# Side chains at the interface of an Hpt domain minibinder

The target is an Hpt (histidine phosphotransfer) domain protein from Aeoliella, and the sequence shown may be just one domain of it.

Target sequence: MSPQSVPATLRRSELGKLVDLFVSELPLRLSVIEQLVSANDRESLCRAAHQLKSSAGSYGFGDLCLYAGRVEALCRSSQTSQELLLEAVDELLDQAHRVAA

The site is helical, spanning target residues Glu25 to Ser38 and Glu83 to Ala100, and mixes acidic side chains with nonpolar and neutral polar ones. A 93-residue minibinder meets it with helices 1 and 3.

Starting binder: SEERRERDWREAQLVMYQLRLEFRKRLREMEDPSEEEVERLRDRYVDEFVRRLRELDIDEVEEYREAFIGVLKAVWKRVKRKKERRRRERERR

All structures and binding outcomes here are predictions, with no experimental measurements behind them. Each candidate makes its swaps in the best design so far and is compared with that design.

## Candidate 1

What does R20E+G70H do to the starting binder?

Prediction: A large loss, with no reliable binding pose. Binder Arg20 in helix 1 packs against target Glu34 and forms a salt bridge with it, while binder Gly70 in helix 3 only grazes target Ser38. Glutamate probably turns attraction into repulsion, though the bulky histidine could also contribute. Neither swap is kept.

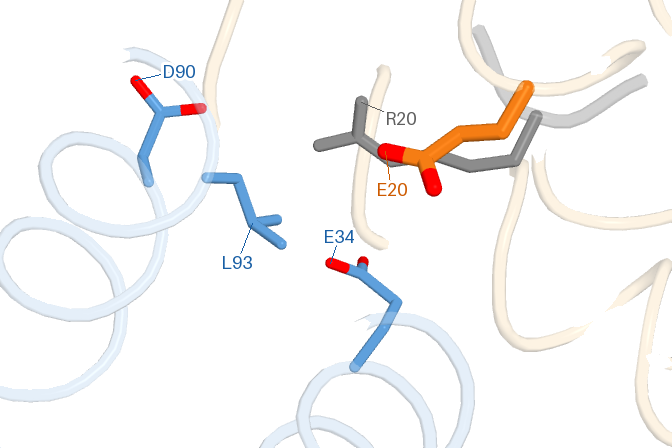
R20E near target Glu34, Asp90 and Leu93, with the old side chain gray, the new one orange and target residues blue, as in every close-up. Only one of the repeated predictions is pictured each time, with dashes for its possible hydrogen bonds; the discussion ignores those that don't recur across predictions.

## Candidate 2

How does G70A fare?

Prediction: Computed affinity is essentially unchanged. Like glycine, binder Ala70 only brushes target Ser38. A methyl group seems to fit without adding anything useful, and the starting design stays.

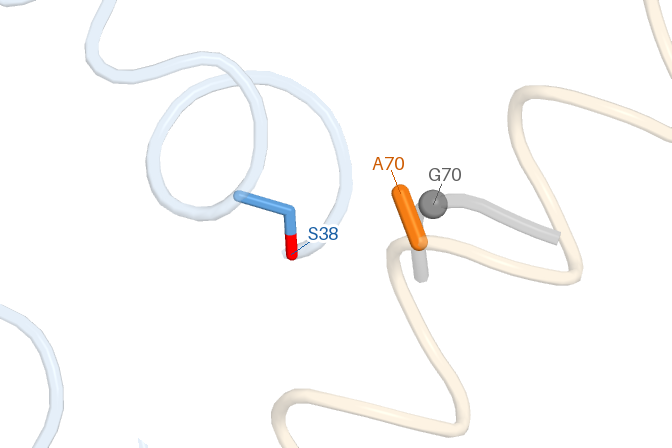
G70A beside target Ser38.

## Candidate 3

What follows from Q13V+Y17L in helix 1?

Prediction: Predicted affinity decreases sharply, and no dependable pose emerges. Binder Gln13 lies against target Leu28 and hydrogen-bonds to Ser31 and Gln35, while binder Tyr17 covers target Pro27 and Leu30. The smaller, nonpolar replacements plausibly give up both reach and hydrogen bonding, but their effects cannot be separated. Both are dropped.

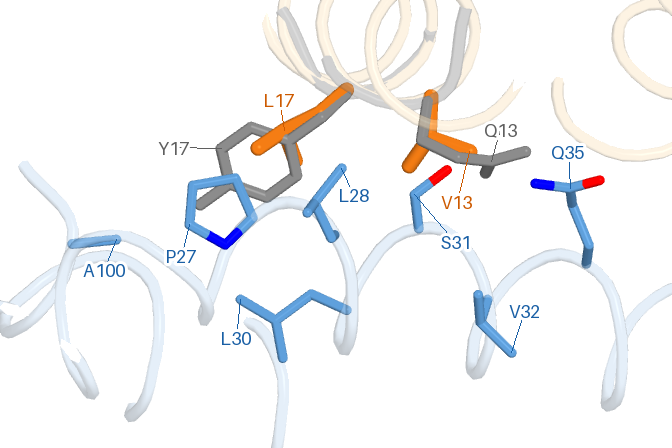
Q13V+Y17L overlaid on the earlier design's pose, near target Pro27, Leu28, Leu30, Ser31 and Gln35.

## Candidate 4

What is the effect of Q18Y+K77R?

Prediction: The modelled interaction gets stronger. Neither original residue has a lasting target contact. In helix 3, binder Arg77 now forms a salt bridge with target Glu83 and rests on Leu86; in helix 1, Tyr18 lightly touches target Pro27. Arginine's reach and broad charged tip offer a likely explanation, although neither swap is tested alone. Both are carried forward.

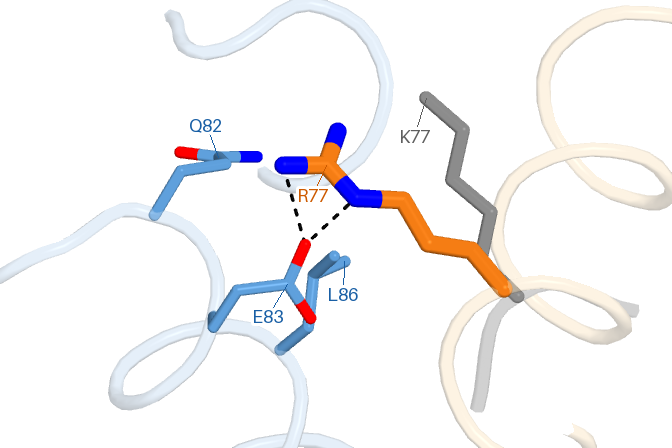
K77R with target Gln82, Glu83 and Leu86.

## Candidate 5

How does the interface respond to Q13F+A74S?

Prediction: The pair is computed to be favorable. Binder Phe13 gives up glutamine's side-chain hydrogen bonds, keeps a backbone hydrogen bond with target Ser31, and lies across Ser31, Val32 and Gln35. Binder Ser74 in helix 3 sits against target Ser38, as alanine did. Elsewhere, binder Tyr17 gains contact with Ser31 and binder Met16 leaves Gln35.

A broad ring may suit this patch better than a polar amide, but the credit belongs to the pair. Both swaps join the best design so far.

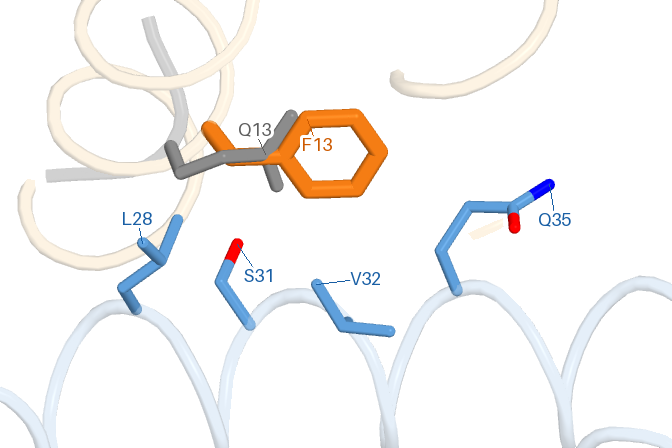
Q13F among target Leu28, Ser31, Val32 and Gln35.

## Candidate 6

What happens with R77W+R81Y in helix 3?

Prediction: The modelled interaction holds about steady. Both binder arginines lose their salt bridges to target Glu83. Trp77 instead leans on target Glu83 and Leu86, and Tyr81 just reaches Glu87. New packing may offset the lost charge pairing, or these bridges may matter little. The arginines stay.

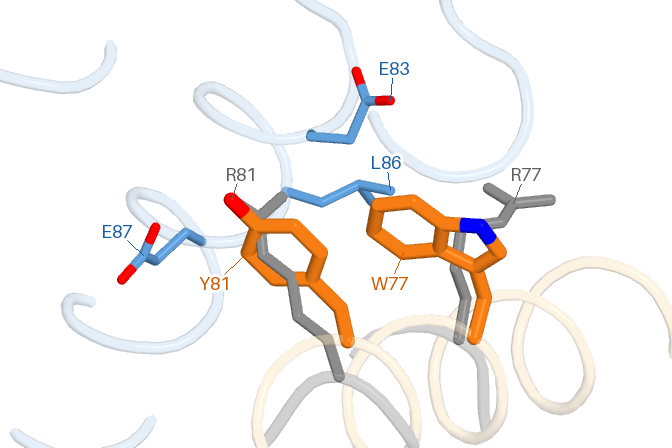
R77W+R81Y near target Glu83, Leu86 and Glu87.

## Candidate 7

What comes of R10K+V71I?

Prediction: Computed affinity falls steeply, leaving no trustworthy pose. Binder Arg10 in helix 1 pairs with target Glu25 and lies along Leu28; binder Val71 in helix 3 sits against target Glu34 and Gln35. Lysine keeps the charge but may miss arginine's geometry, and isoleucine's extra carbon may crowd its neighbors. Either could be responsible, and neither is retained.

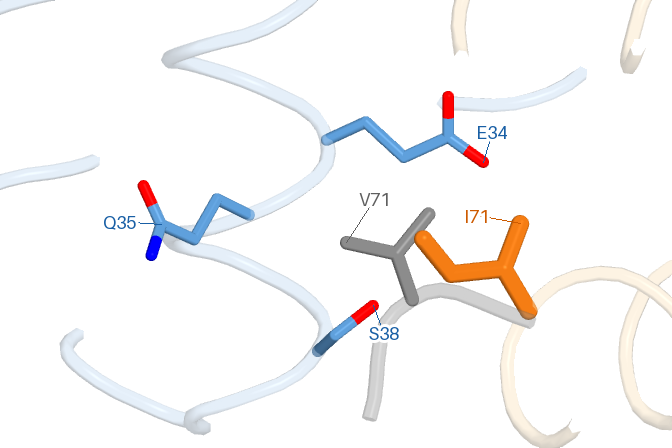
V71I beside target Glu34, Gln35 and Ser38.

## Candidate 8

How does F13L+L21M in helix 1 compare?

Prediction: Predicted affinity decreases. Binder Leu13 keeps the backbone hydrogen bond with target Ser31 and touches Leu28, but loses the ring's packing across Ser31, Val32 and Gln35. Met21 contacts target His97, as leucine did. Target Asp90 trades binder Lys82 for Arg20 as a salt-bridge partner, and binder Ser74 gains a hydrogen bond to target Ser38.

Reduced coverage at position 13 is a plausible cause, though not an isolated one. Phe13 and Leu21 remain.

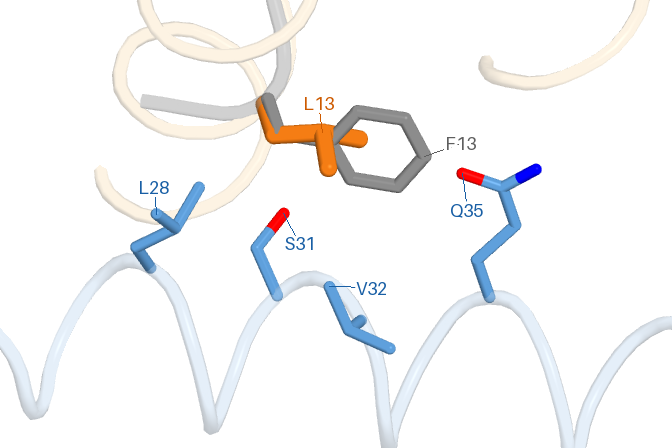
F13L with target Leu28, Ser31, Val32 and Gln35.

## Candidate 9

What does R10F do?

Prediction: This single swap is computed to be strongly unfavorable, and the binder has no well-defined pose. Phenylalanine could in principle cover target Leu28, but it cannot replace binder Arg10's salt bridge to Glu25. Together with the lysine candidate, this suggests a need for arginine's particular combination of charge and shape. Arg10 stays.

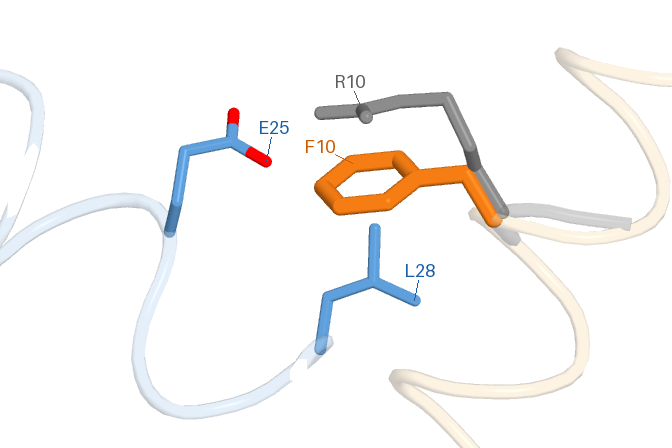
R10F superimposed on the earlier design's pose, beside target Glu25 and Leu28.

## Candidate 10

What is the result of A67K in helix 3?

Prediction: A predicted gain. Binder Ala67 hardly reaches target Gln35, whereas Lys67 packs against it. No salt bridge appears at this position, so the benefit may come from the longer side chain, with general attraction to the acidic site possibly helping. Lys67 is carried forward.

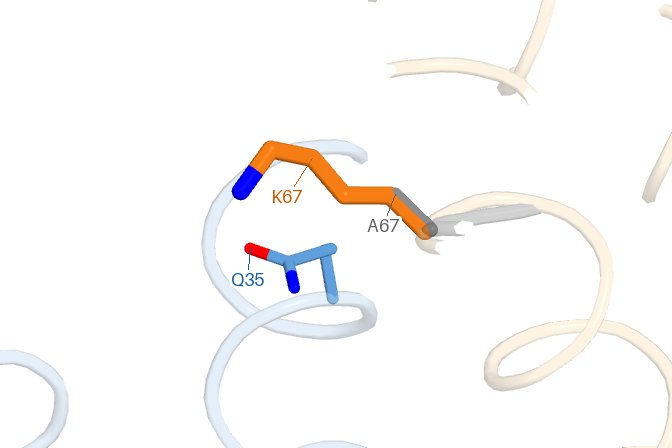
A67K next to target Gln35.

## Candidate 11

Where does W9L+Y17W in helix 1 lead?

Prediction: The modelled interaction gets much weaker, and the binder's placement becomes uncertain. Binder Trp9 covers target Leu28 and Val32. Binder Tyr17 contacts target Pro27, Leu30, Ser31 and His97, also hydrogen-bonding to His97. Leucine offers less surface, while tryptophan is bulkier than tyrosine and lacks its hydroxyl, so either could disrupt the fit. The pair is set aside.

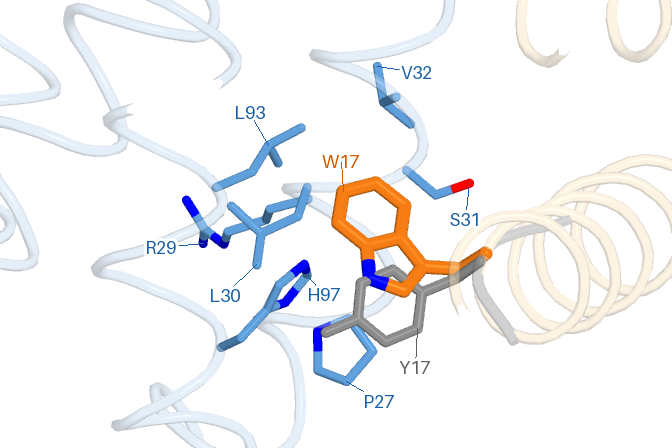
Y17W placed on the earlier design's pose, near target Pro27, Leu30, Ser31 and His97.

## Candidate 12

How does R10M+L21Q perform?

Prediction: A large predicted loss, without a convincing pose. Methionine resembles the stem of binder Arg10 but has no charge to offer target Glu25. Glutamine puts a polar amide where binder Leu21 meets target His97. The result fits the earlier position 10 swaps, although L21Q may contribute. Neither is adopted.

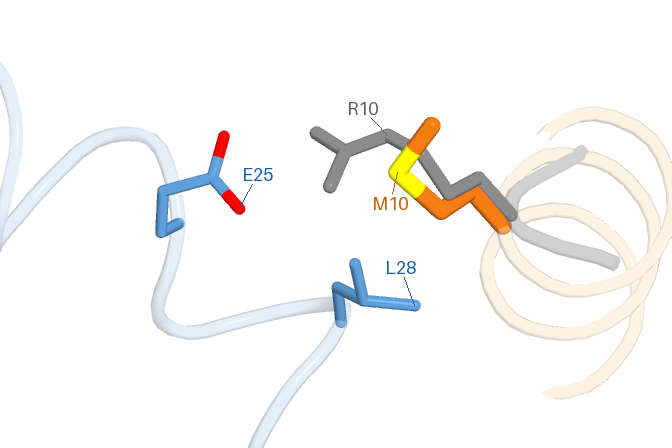
R10M overlaid on the earlier design's pose, with target Glu25 and Leu28.

## Candidate 13

What does W9L do on its own?

Prediction: Predicted affinity decreases greatly. Binder Leu9 makes no stable target contact, abandoning tryptophan's packing on Leu28 and Val32. Binder Tyr17 also loses its contact with target Ser31 and its hydrogen bond to His97, and binder Arg81 loses its bridge to target Glu83.

The large ring seems to help seat the wider interface, and Trp9 stays. Since W9L alone is so costly in the model, Candidate 11 says little about Y17W.

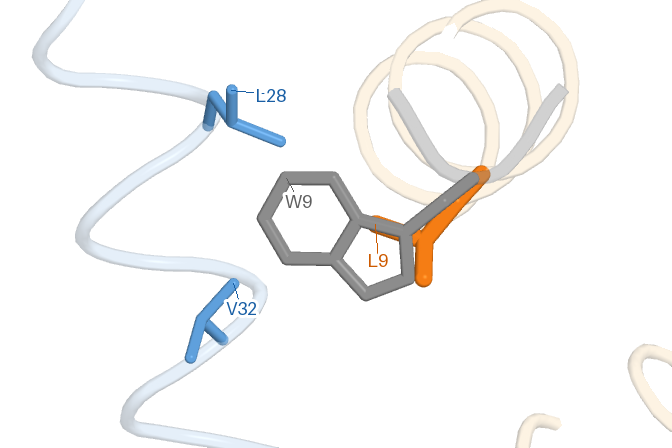
W9L near target Leu28 and Val32.

## Candidate 14

What happens with R24K+R78K?

Prediction: The pair is computed to be highly unfavorable, with no reliable pose. Binder Arg24 in helix 1 pairs with target Asp94. Binder Arg78 in helix 3 bridges target Glu34 and Asp90 while packing on Leu86 and Asp90. Charge is preserved, so lysine's shorter reach and narrower hydrogen bonding probably matter at one or both positions. Both arginines are retained.

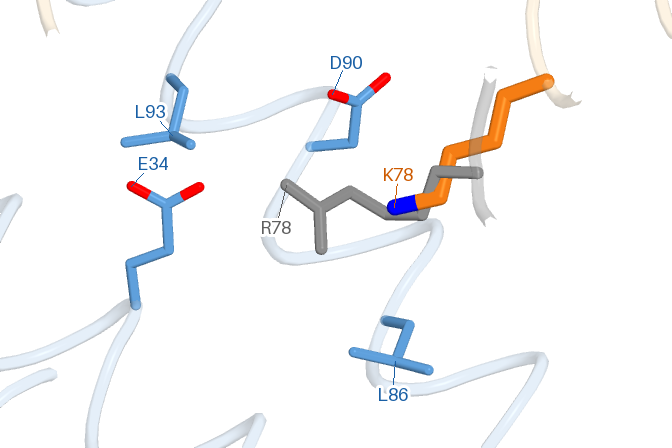
R78K among target Glu34, Leu86, Asp90 and Leu93.

## Candidate 15

What is the effect of L14I+R20F in helix 1?

Prediction: The modelled interaction weakens drastically, and no clear pose remains. Binder Leu14 rests on target Pro27 and Leu28, a fit that isoleucine's different branching could disturb. Phenylalanine cannot reproduce binder Arg20's salt bridge to target Glu34 or its hydrogen bond to His97. As in Candidate 1, losing Arg20 is a likely but unproven cause. Both swaps are discarded.

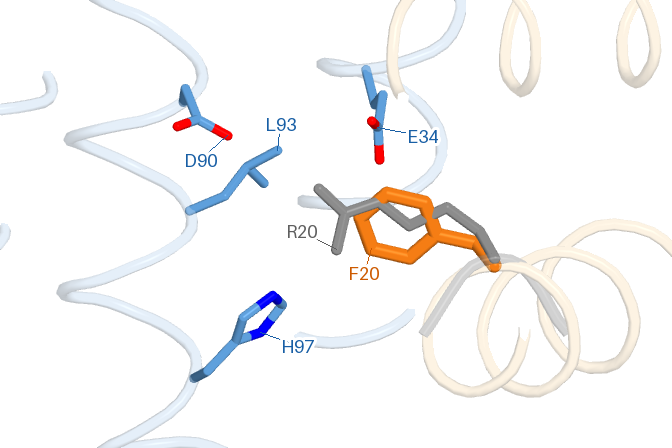
R20F superimposed on the earlier design's pose, near target Glu34, Asp90, Leu93 and His97.

## Candidate 16

How does Y17R fare?

Prediction: Computed affinity drops sharply, and the pose is no longer dependable. Binder Tyr17 spreads its ring over target Pro27, Leu30, Ser31 and His97 and hydrogen-bonds to His97. A flexible, charged arginine probably fits this largely uncharged patch poorly. With the earlier leucine candidate, this suggests a preference for tyrosine's shape and hydroxyl. Tyr17 stays.

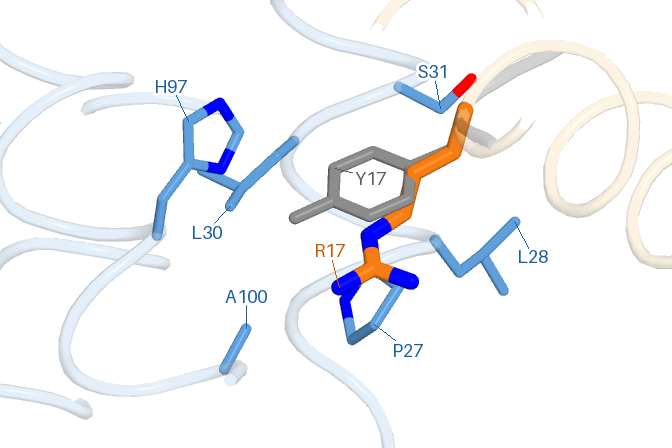
Y17R placed on the earlier design's pose, among target Pro27, Leu30, Ser31 and His97.

## What the predictions favor

The best design overall is Candidate 10, carrying Q13F+Q18Y+A67K+A74S+K77R. It has a confidently modelled interface and a large predicted gain over the start.

Final binder: SEERRERDWREAFLVMYYLRLEFRKRLREMEDPSEEEVERLRDRYVDEFVRRLRELDIDEVEEYREKFIGVLKSVWRRVKRKKERRRRERERR

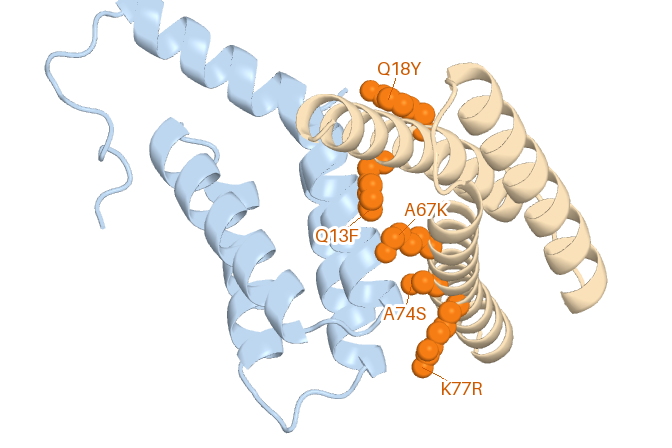
The whole final complex, with the target pale blue, the binder pale orange and side chains that differ from the start as orange spheres.

On binder helix 1, the predictions favor broad aromatic side chains over the target's Pro27 to Val32 stretch: Trp9, Phe13 and Tyr17, the last also hydrogen-bonding to target His97. Binder Leu14 and Leu21 add nonpolar packing alongside them.

The target's acidic residues appear to want arginine: binder Arg10 for Glu25, Arg20 for Glu34, Arg24 for Asp94, and Arg78 for Glu34 and Asp90. Binder Lys82 and Arg85 add further salt bridges. A long side chain at binder position 67 is favored beside target Gln35, while positions 77 and 81 tolerate aromatics and position 70 accepts alanine.

Single swaps give the firmest support for Trp9, Arg10, Tyr17 and Lys67; most other preferences rest on pairs. The predictions advise against shrinking the helix 1 rings, putting charge at position 17, removing the positive charge at 10 or 20, or assuming that lysine can stand in for an arginine that pairs with the target's acids.